# Side-chain replacements in a minibinder against a DUF7768 domain-containing protein

The target was a DUF7768 domain-containing protein from Eubacteriales.

Target sequence: MEHELVFWLEVSFQNGPPRIEAVQARDKLDAHRAVAQKYGAQYAGSGILGNTPQSKLIYIASPYAGDIAGNTQFAIQCCQFAIQRGYTPVASHLIYPQILDDTIPEQRELGLTLGYHLLAACSEMWVCGERISDGMAKEIHHAERLGINIRYIRKIEES

Starting binder sequence: GKEEIIKRLVKYLSEIKNNPIGKKIFADDLDEARKRRIAEGELEDDPNEPSAEEVVELESEELKKVFAKYSDLQLLVLIGAAIDALKQLRKAQ

Predicted starting complex, target first:
Amino acid sequence: MEHELVFWLEVSFQNGPPRIEAVQARDKLDAHRAVAQKYGAQYAGSGILGNTPQSKLIYIASPYAGDIAGNTQFAIQCCQFAIQRGYTPVASHLIYPQILDDTIPEQRELGLTLGYHLLAACSEMWVCGERISDGMAKEIHHAERLGINIRYIRKIEES
Amino acid sequence: GKEEIIKRLVKYLSEIKNNPIGKKIFADDLDEARKRRIAEGELEDDPNEPSAEEVVELESEELKKVFAKYSDLQLLVLIGAAIDALKQLRKAQ
Repeated sequence: MEHELVFWLEVSFQNGPPRIEAVQARDKLDAHRAVAQKYGAQYAGSGILGNTPQSKLIYIASPYAGDIAGNTQFAIQCCQFAIQRGYTPVASHLIYPQILDDTIPEQRELGLTLGYHLLAACSEMWVCGERISDGMAKEIHHAERLGINIRYIRKIEES
Repeated sequence: GKEEIIKRLVKYLSEIKNNPIGKKIFADDLDEARKRRIAEGELEDDPNEPSAEEVVELESEELKKVFAKYSDLQLLVLIGAAIDALKQLRKAQ
């Protein structure tokens, strides 16, 4: 199946403010067609803001606790590995430890919950590294419950 | 209805006619749209039909005749293309 781009459109309506839409399409005419068809009579037009290659959103599961600095660097490397292969990585422990205080149990649990919301939006989970920590095991179980495809990446190869 | 959609498209084209860049942008999109209609069997390839570049130069009554052959959805796609061309012109100013 050929579909290569995500177009970003500003869609105008007969009434109300415009919306930004992300549309998967082969080219700009198909992108316009998709939003015109979606909105029917309310559609007043659209303009292309830009496009990018289609890229799957993937959840990076990697260690965090213990050697936080080393594990953070490893998570960055996992994200770089994914980007080089055309994916859009999400690593919750690169985000939430900078926002929440992991030493407070309730905030640690909140960070895990927010990570699960991010996971639910992803197409795949990549379990990175040779060890599976307790936190990673919980993430893996959650991905299994959601039916999200899990791929195991034992070693990060450089390009 | 279709008559109203065509009227909107003709109005956008009247704004595009005054700018060579806008004309080329829309003509390229129209040409591609025509090729797809031909490939999908929705339009016969007629060498007597005006080219996309010639269509952009037509007056309103002739434009209405050309666009009467299009479906509502096809016309809405062309409205999208025309607005895109006009937005590019506004950025250039």

Nothing here was measured; all structures and outcomes were computed predictions.

## Variant 1: I83H

Binder I83, in helix 5, rested against target G45. With I83H, predicted binding rose sharply, and this variant became the incumbent, the design on which further replacements were made. The histidine lay against target G45 and S46 and hydrogen-bonded to target S12 and the S46 backbone, suggesting that a polar ring suited this strand surface. Binder Y12 also took over from R8 in bonding to the target A44 backbone.

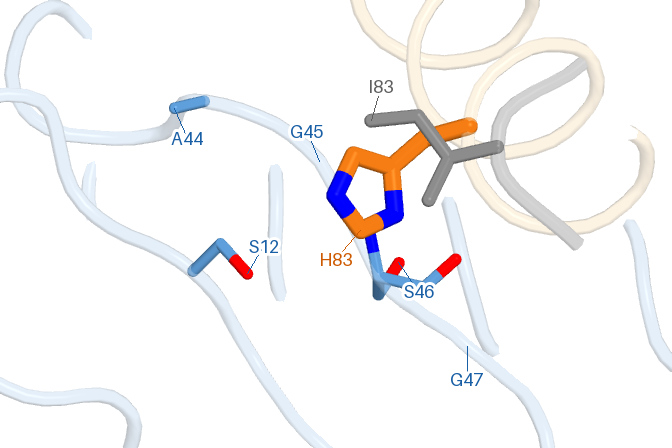
I83H beside target S12, G45 and S46, with the old side chain gray, the new one orange and target residues blue. Here and below, any dashes link polar atoms that lie close in one sampled model; some don't hold up in repeat predictions, and the text doesn't count them.

## Variant 2: H83Q

Binder H83 touched target S12, G45 and S46. On replacement with glutamine, expected affinity decreased, so the histidine stayed. Q83 kept the G45 contact and the bond to the target S46 backbone, but lost the S12 bond and the packing against S46. Binder D84 also lost its backbone bond to target S46. A flexible amide apparently filled this site less well than a ring.

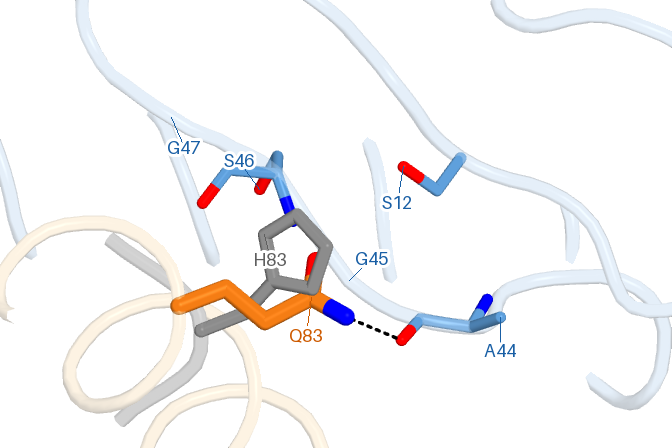
H83Q with target S12, G45 and S46.

## Variant 3: G80F/K91V

In helix 5, binder G80 grazed target H32, Y43, G45 and S46, while K91 just reached target L49. The binder carrying G80F/K91V was predicted to underperform the incumbent by a wide margin and was dropped. It could not be placed reliably on the target. A phenyl ring probably had no room where glycine had allowed a close approach, although K91V was not tested separately.

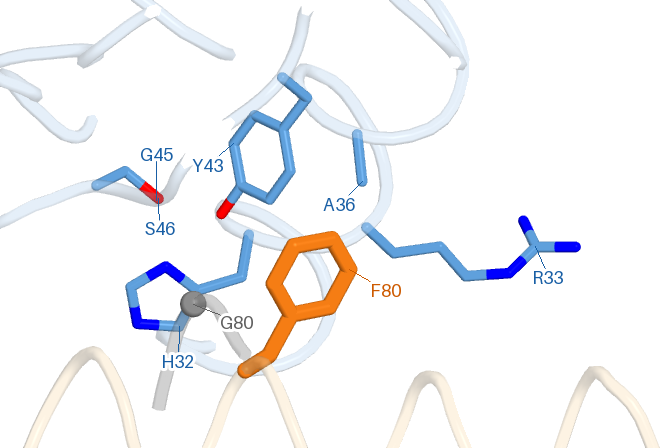
G80F laid onto the earlier design's pose, among target H32, Y43, G45 and S46.

## Variant 4: I79S

Binder I79, in helix 5, lightly touched target Y43, A44 and G45. When I79S was made, modelled binding went down, and the incumbent stood. Serine still brushed target A44 and G45, and binder R8 gained contact with A44, but H83 lost its bond to target S12 and its packing against S46. The isoleucine may have helped seat the helix for H83, one turn away.

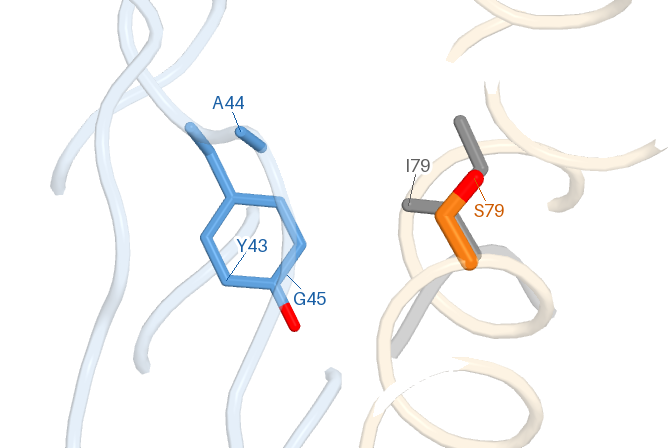
I79S beside target Y43, A44 and G45.

## Variant 5: R8E/V77M

Binder R8, in helix 1, skimmed target Q14, A41 and Y43, and V77, in helix 5, leaned on target R33. With R8E/V77M, computed affinity decreased, and neither replacement was kept. E8 held no lasting target contact, while M77 reached target L29 as well as R33. Either the charge reversal or the longer side chain could have been responsible.

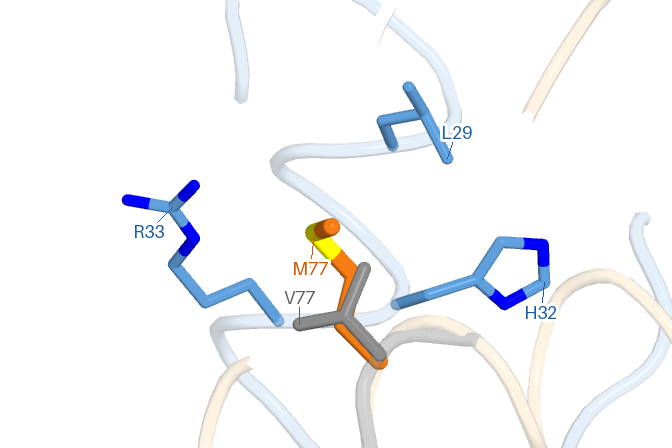
V77M with target L29, H32 and R33.

## Variant 6: R36M/L76A

Binder R36, in helix 2, formed salt bridges with target D27 and D30 and lay against L29, near R26. Binder L76, in helix 5, covered target G40 and Y43. The R36M/L76A variant fell short of the incumbent in predicted binding and was set aside. M36 retained only target L29, and A76 only target Y43. Contacts elsewhere were both gained and lost, but the missing salt bridges and reduced nonpolar packing were plausible costs.

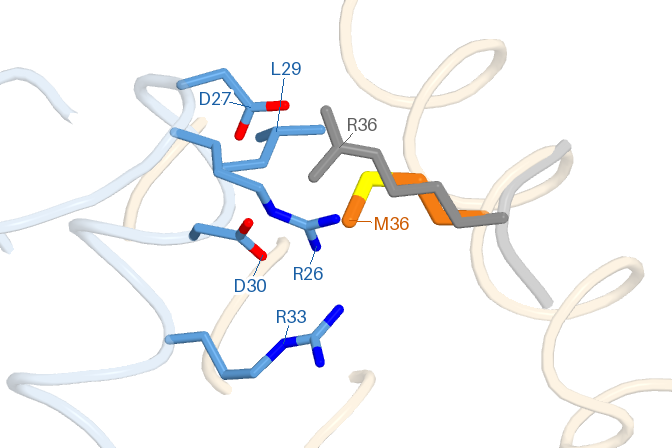
R36M near target D27, L29 and D30.

## Variant 7: R37F/A81L

Binder R37, in helix 2, had no persistent target contact, and A81, in helix 5, scarcely reached target L29 and H32. With R37F/A81L, predicted binding went up, and both replacements entered the incumbent. L81 settled against target H32, while F37 only grazed target R33. Binder E40 gained a salt bridge to target R33, and binder A33 replaced D29 and E32 against target L29. Leucine may have filled a gap, though helix 2 could also have contributed.

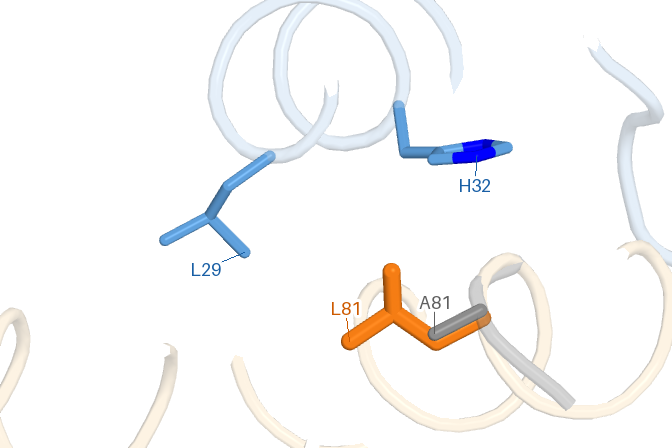
A81L beside target L29 and H32.

## Variant 8: L81F

Binder L81 sat against target H32. On replacement with phenylalanine, expected affinity stayed about level, and leucine was retained. F81 touched both target L29 and H32, but binder A33 lost target L29, and D84 lost its backbone bond to target S46. The larger ring seemed to trade some contacts for others.

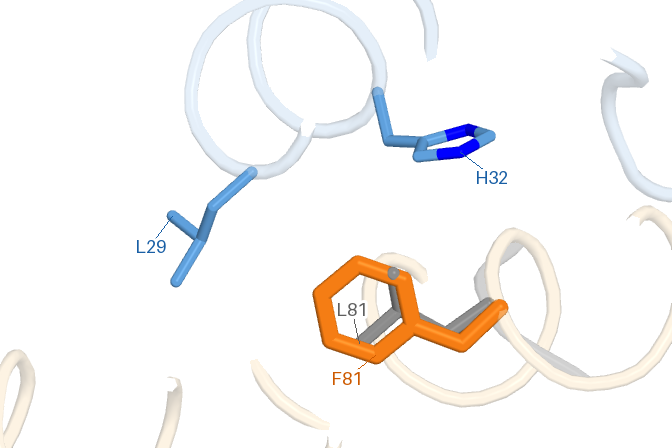
L81F beside target L29 and H32.

## Variant 9: R36M/D84L

Binder R36 paired with target D27 and D30. Binder D84, in helix 5, touched target H32 and G47 and bonded to the backbone of S46 and I48. The R36M/D84L variant was predicted to bind far less well than the incumbent and was discarded. M36 lay against target L29 and R33, and L84 kept only G47. Nonpolar side chains could not replace the salt bridges and hydrogen bonds, whose combined loss probably explained the drop.

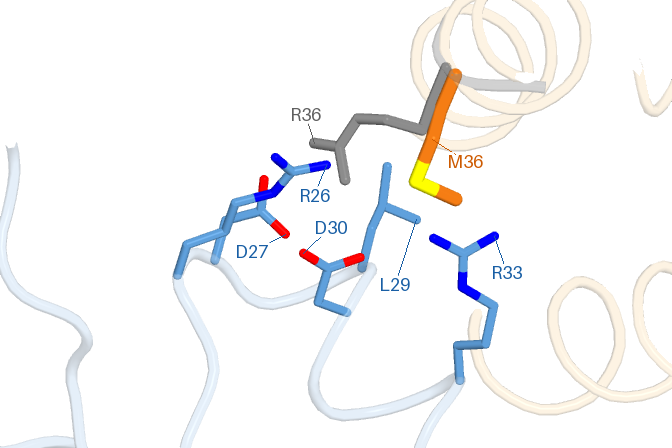
R36M among target D27, L29, D30 and R33.

## Variant 10: D72P/L73D

In helix 5, binder D72 made no stable target contact, while L73 rested on target A36 and Q37. When D72P/L73D was made, computed binding went down, leaving the incumbent unchanged. Neither new residue held on to the target. A short, charged aspartate probably suited this helical patch poorly, although proline might also have affected the binder's helix.

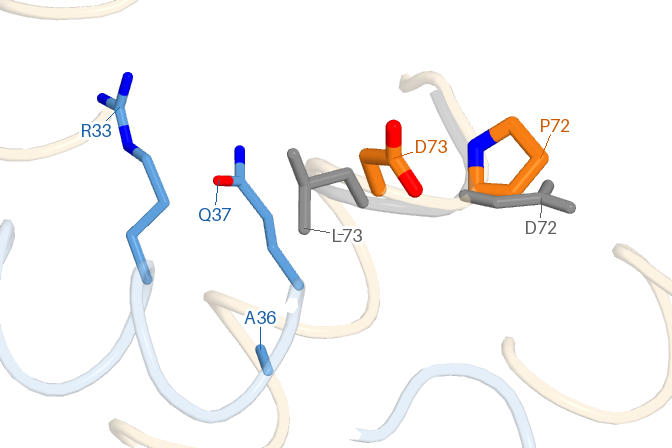
D72P/L73D near target R33, A36 and Q37.

## Variant 11: I79T/G80Y

Binder I79 brushed target Y43, A44 and G45, and G80 lay just within reach of target H32, Y43, G45 and S46. With I79T/G80Y, predicted affinity decreased steeply, and the pair was rejected. No dependable bound arrangement emerged. As with G80F, an aromatic ring at position 80 likely held the helix off the target, though losing I79 may have added to the penalty.

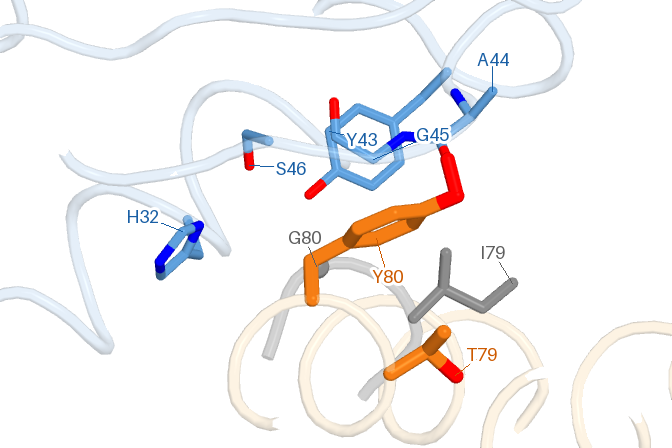
I79T/G80Y with target H32, Y43, A44, G45 and S46.

## Variant 12: R8K/E40R

In the incumbent, binder R8 hydrogen-bonded to target Q14 and the Y43 backbone, and E40, in helix 2, paired with target R33. The binder carrying R8K/E40R roughly matched the incumbent in modelled binding and was not adopted. K8 leaned on target A44. R40 formed a salt bridge with target D30 but sat near the positive R26 and R33, while binder E42 took over the pairing with R33. These exchanges may have cancelled out.

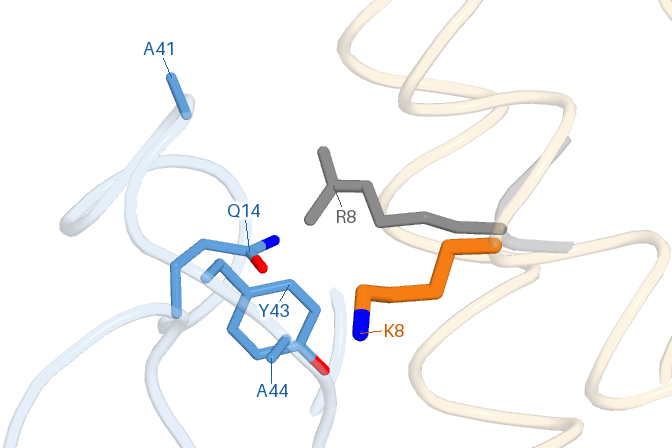
R8K near target Q14, Y43 and A44.

## Variant 13: H83F/D84E

Binder H83 lay on target G45 and S46, D84 touched target H32 and G47, and both bonded to the target's strand backbone. With H83F/D84E, predicted binding stayed about the same, and the incumbent remained. F83 covered target S12, G45 and S46. E84 formed a salt bridge with target K28, bonded to H32 and touched I48. Ring packing and new polar contacts perhaps compensated for the lost backbone bonds.

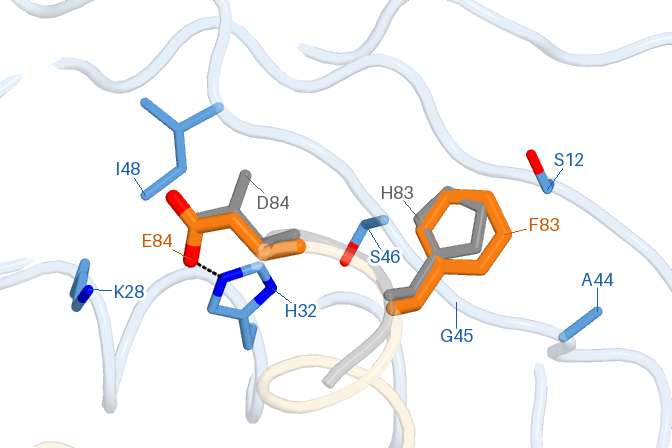
H83F/D84E with target S12, K28, H32, S46 and I48.

## Variant 14: L73M/L76V

Binder L73 contacted target A36 and Q37, and L76 contacted target G40 and Y43. Following L73M/L76V, expected affinity decreased greatly, so both leucines stayed. M73 kept only target Q37 and V76 only Y43, while binder A33 lost target L29. Both replacements were nonpolar, which suggested that side-chain shape mattered here as well as hydrophobicity.

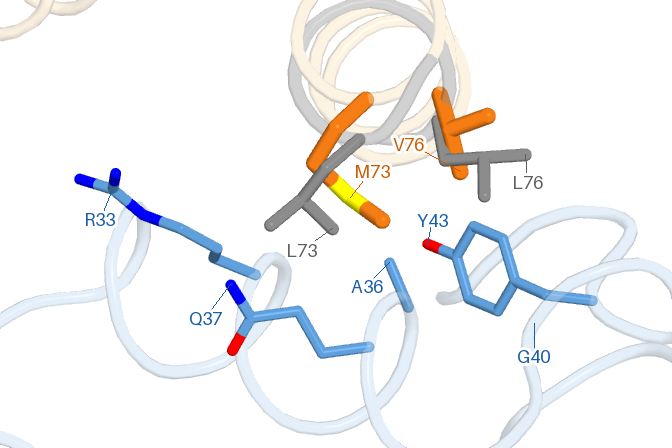
L73M/L76V beside target A36, Q37, G40 and Y43.

## Variant 15: R8L/K87F

Binder R8 bonded to target Q14 and the Y43 backbone, and K87, in helix 5, formed a salt bridge with target E10. The R8L/K87F variant outperformed the incumbent in predicted binding and succeeded it. L8 rested on target A44, and F87 spread across target E10, G47 and L49. Binder I79, H83 and D84 added contacts with target A44, S12 and H32, respectively. Covering the strands was probably worth more than the polar contacts surrendered, but neither replacement was isolated.

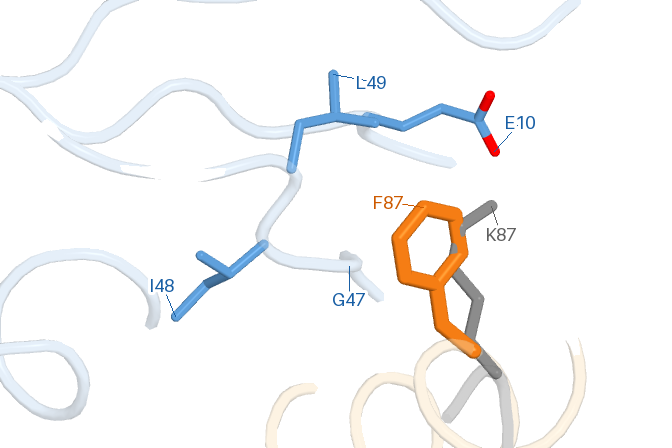
K87F with target E10, G47, I48 and L49.

## Variant 16: E32A/L89A

Neither binder E32, in helix 2, nor L89, in helix 5, touched the target consistently. When E32A/L89A was made, computed binding hardly moved, and the pair was not carried forward. The alanines also lacked steady contacts, consistent with a minor interface role for these positions. Binder H83 and F87 lost packing against target S12 and E10, respectively, without evident cost.

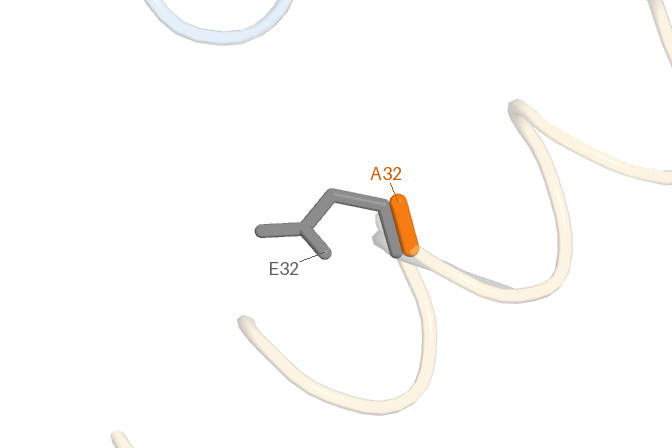
E32A, with no target residue close enough to be drawn.

## Variant 17: V77Y/F87S

Binder V77 leaned on target R33, and F87 covered target E10, G47 and L49. With V77Y/F87S, predicted affinity decreased, and the incumbent held. Y77 reached target L29 and R33, but S87 merely grazed G47, and binder L73 lost target A36. Uncovering the strands was a likely cost, although the bulky tyrosine may also have disturbed its neighbours.

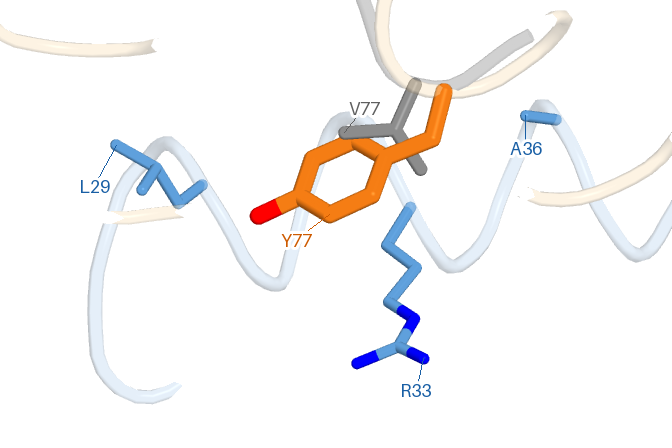
V77Y near target L29, R33 and A36.

## Variant 18: A33M/L76I

Binder A33, in helix 2, touched target L29, and L76 lay on target G40 and Y43. The binder carrying A33M/L76I trailed the incumbent in modelled binding and was not kept. M33 still touched target L29. I76 kept target Y43 but exchanged G40 for A36, which binder L73 lost. Every replacement of L76 had given up target G40, hinting that leucine fitted best, though none was made alone.

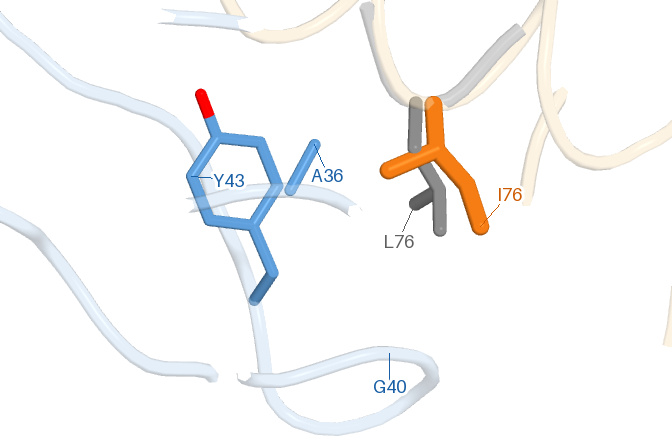
L76I beside target A36, G40 and Y43.

## The final design and what the predictions favored

The best design overall was variant 15, carrying R8L/R37F/A81L/I83H/K87F. Its predicted binding was far better than that of the start, and its interface was modelled with confidence.

Final sequence: GKEEIIKLLVKYLSEIKNNPIGKKIFADDLDEARKRFIAEGELEDDPNEPSAEEVVELESEELKKVFAKYSDLQLLVLIGLAHDALFQLRKAQ

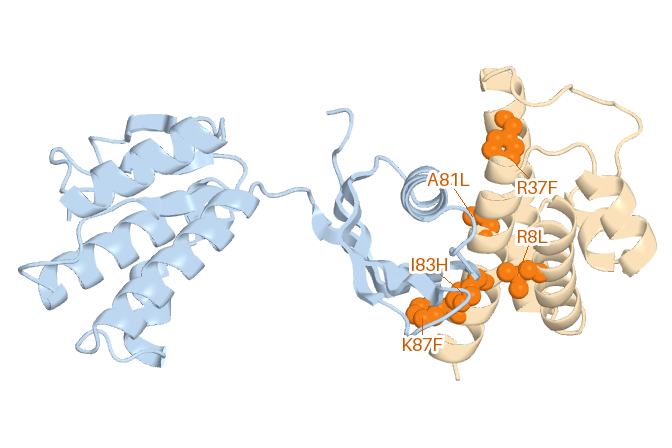
The final complex, with the target pale blue, the binder pale orange and side chains that differ from the start as orange spheres.

Binder helix 5 carried most of the interface. Facing the target's helix and adjoining loop, the predictions favored leucines at binder positions 73 and 76, valine at 77, and leucine or phenylalanine at 81. Facing the strands, they favored binder I79, a ring at 83 and phenylalanine at 87, accompanied by L8 from helix 1. Histidine at 83 had the clearest support from single replacements, whereas many other preferences rested on pairs.

The favored polar contacts came from an acidic residue at binder position 84, near target H32 and I48, and from binder R36, paired with target D27 and D30. Binder D29 and E40 added salt bridges to target K28 and R33.

The predictions disfavored variants that put an aromatic ring in place of binder G80, reshaped L73 or L76, placed serine at 79 or 87, or made R36 and D84 nonpolar.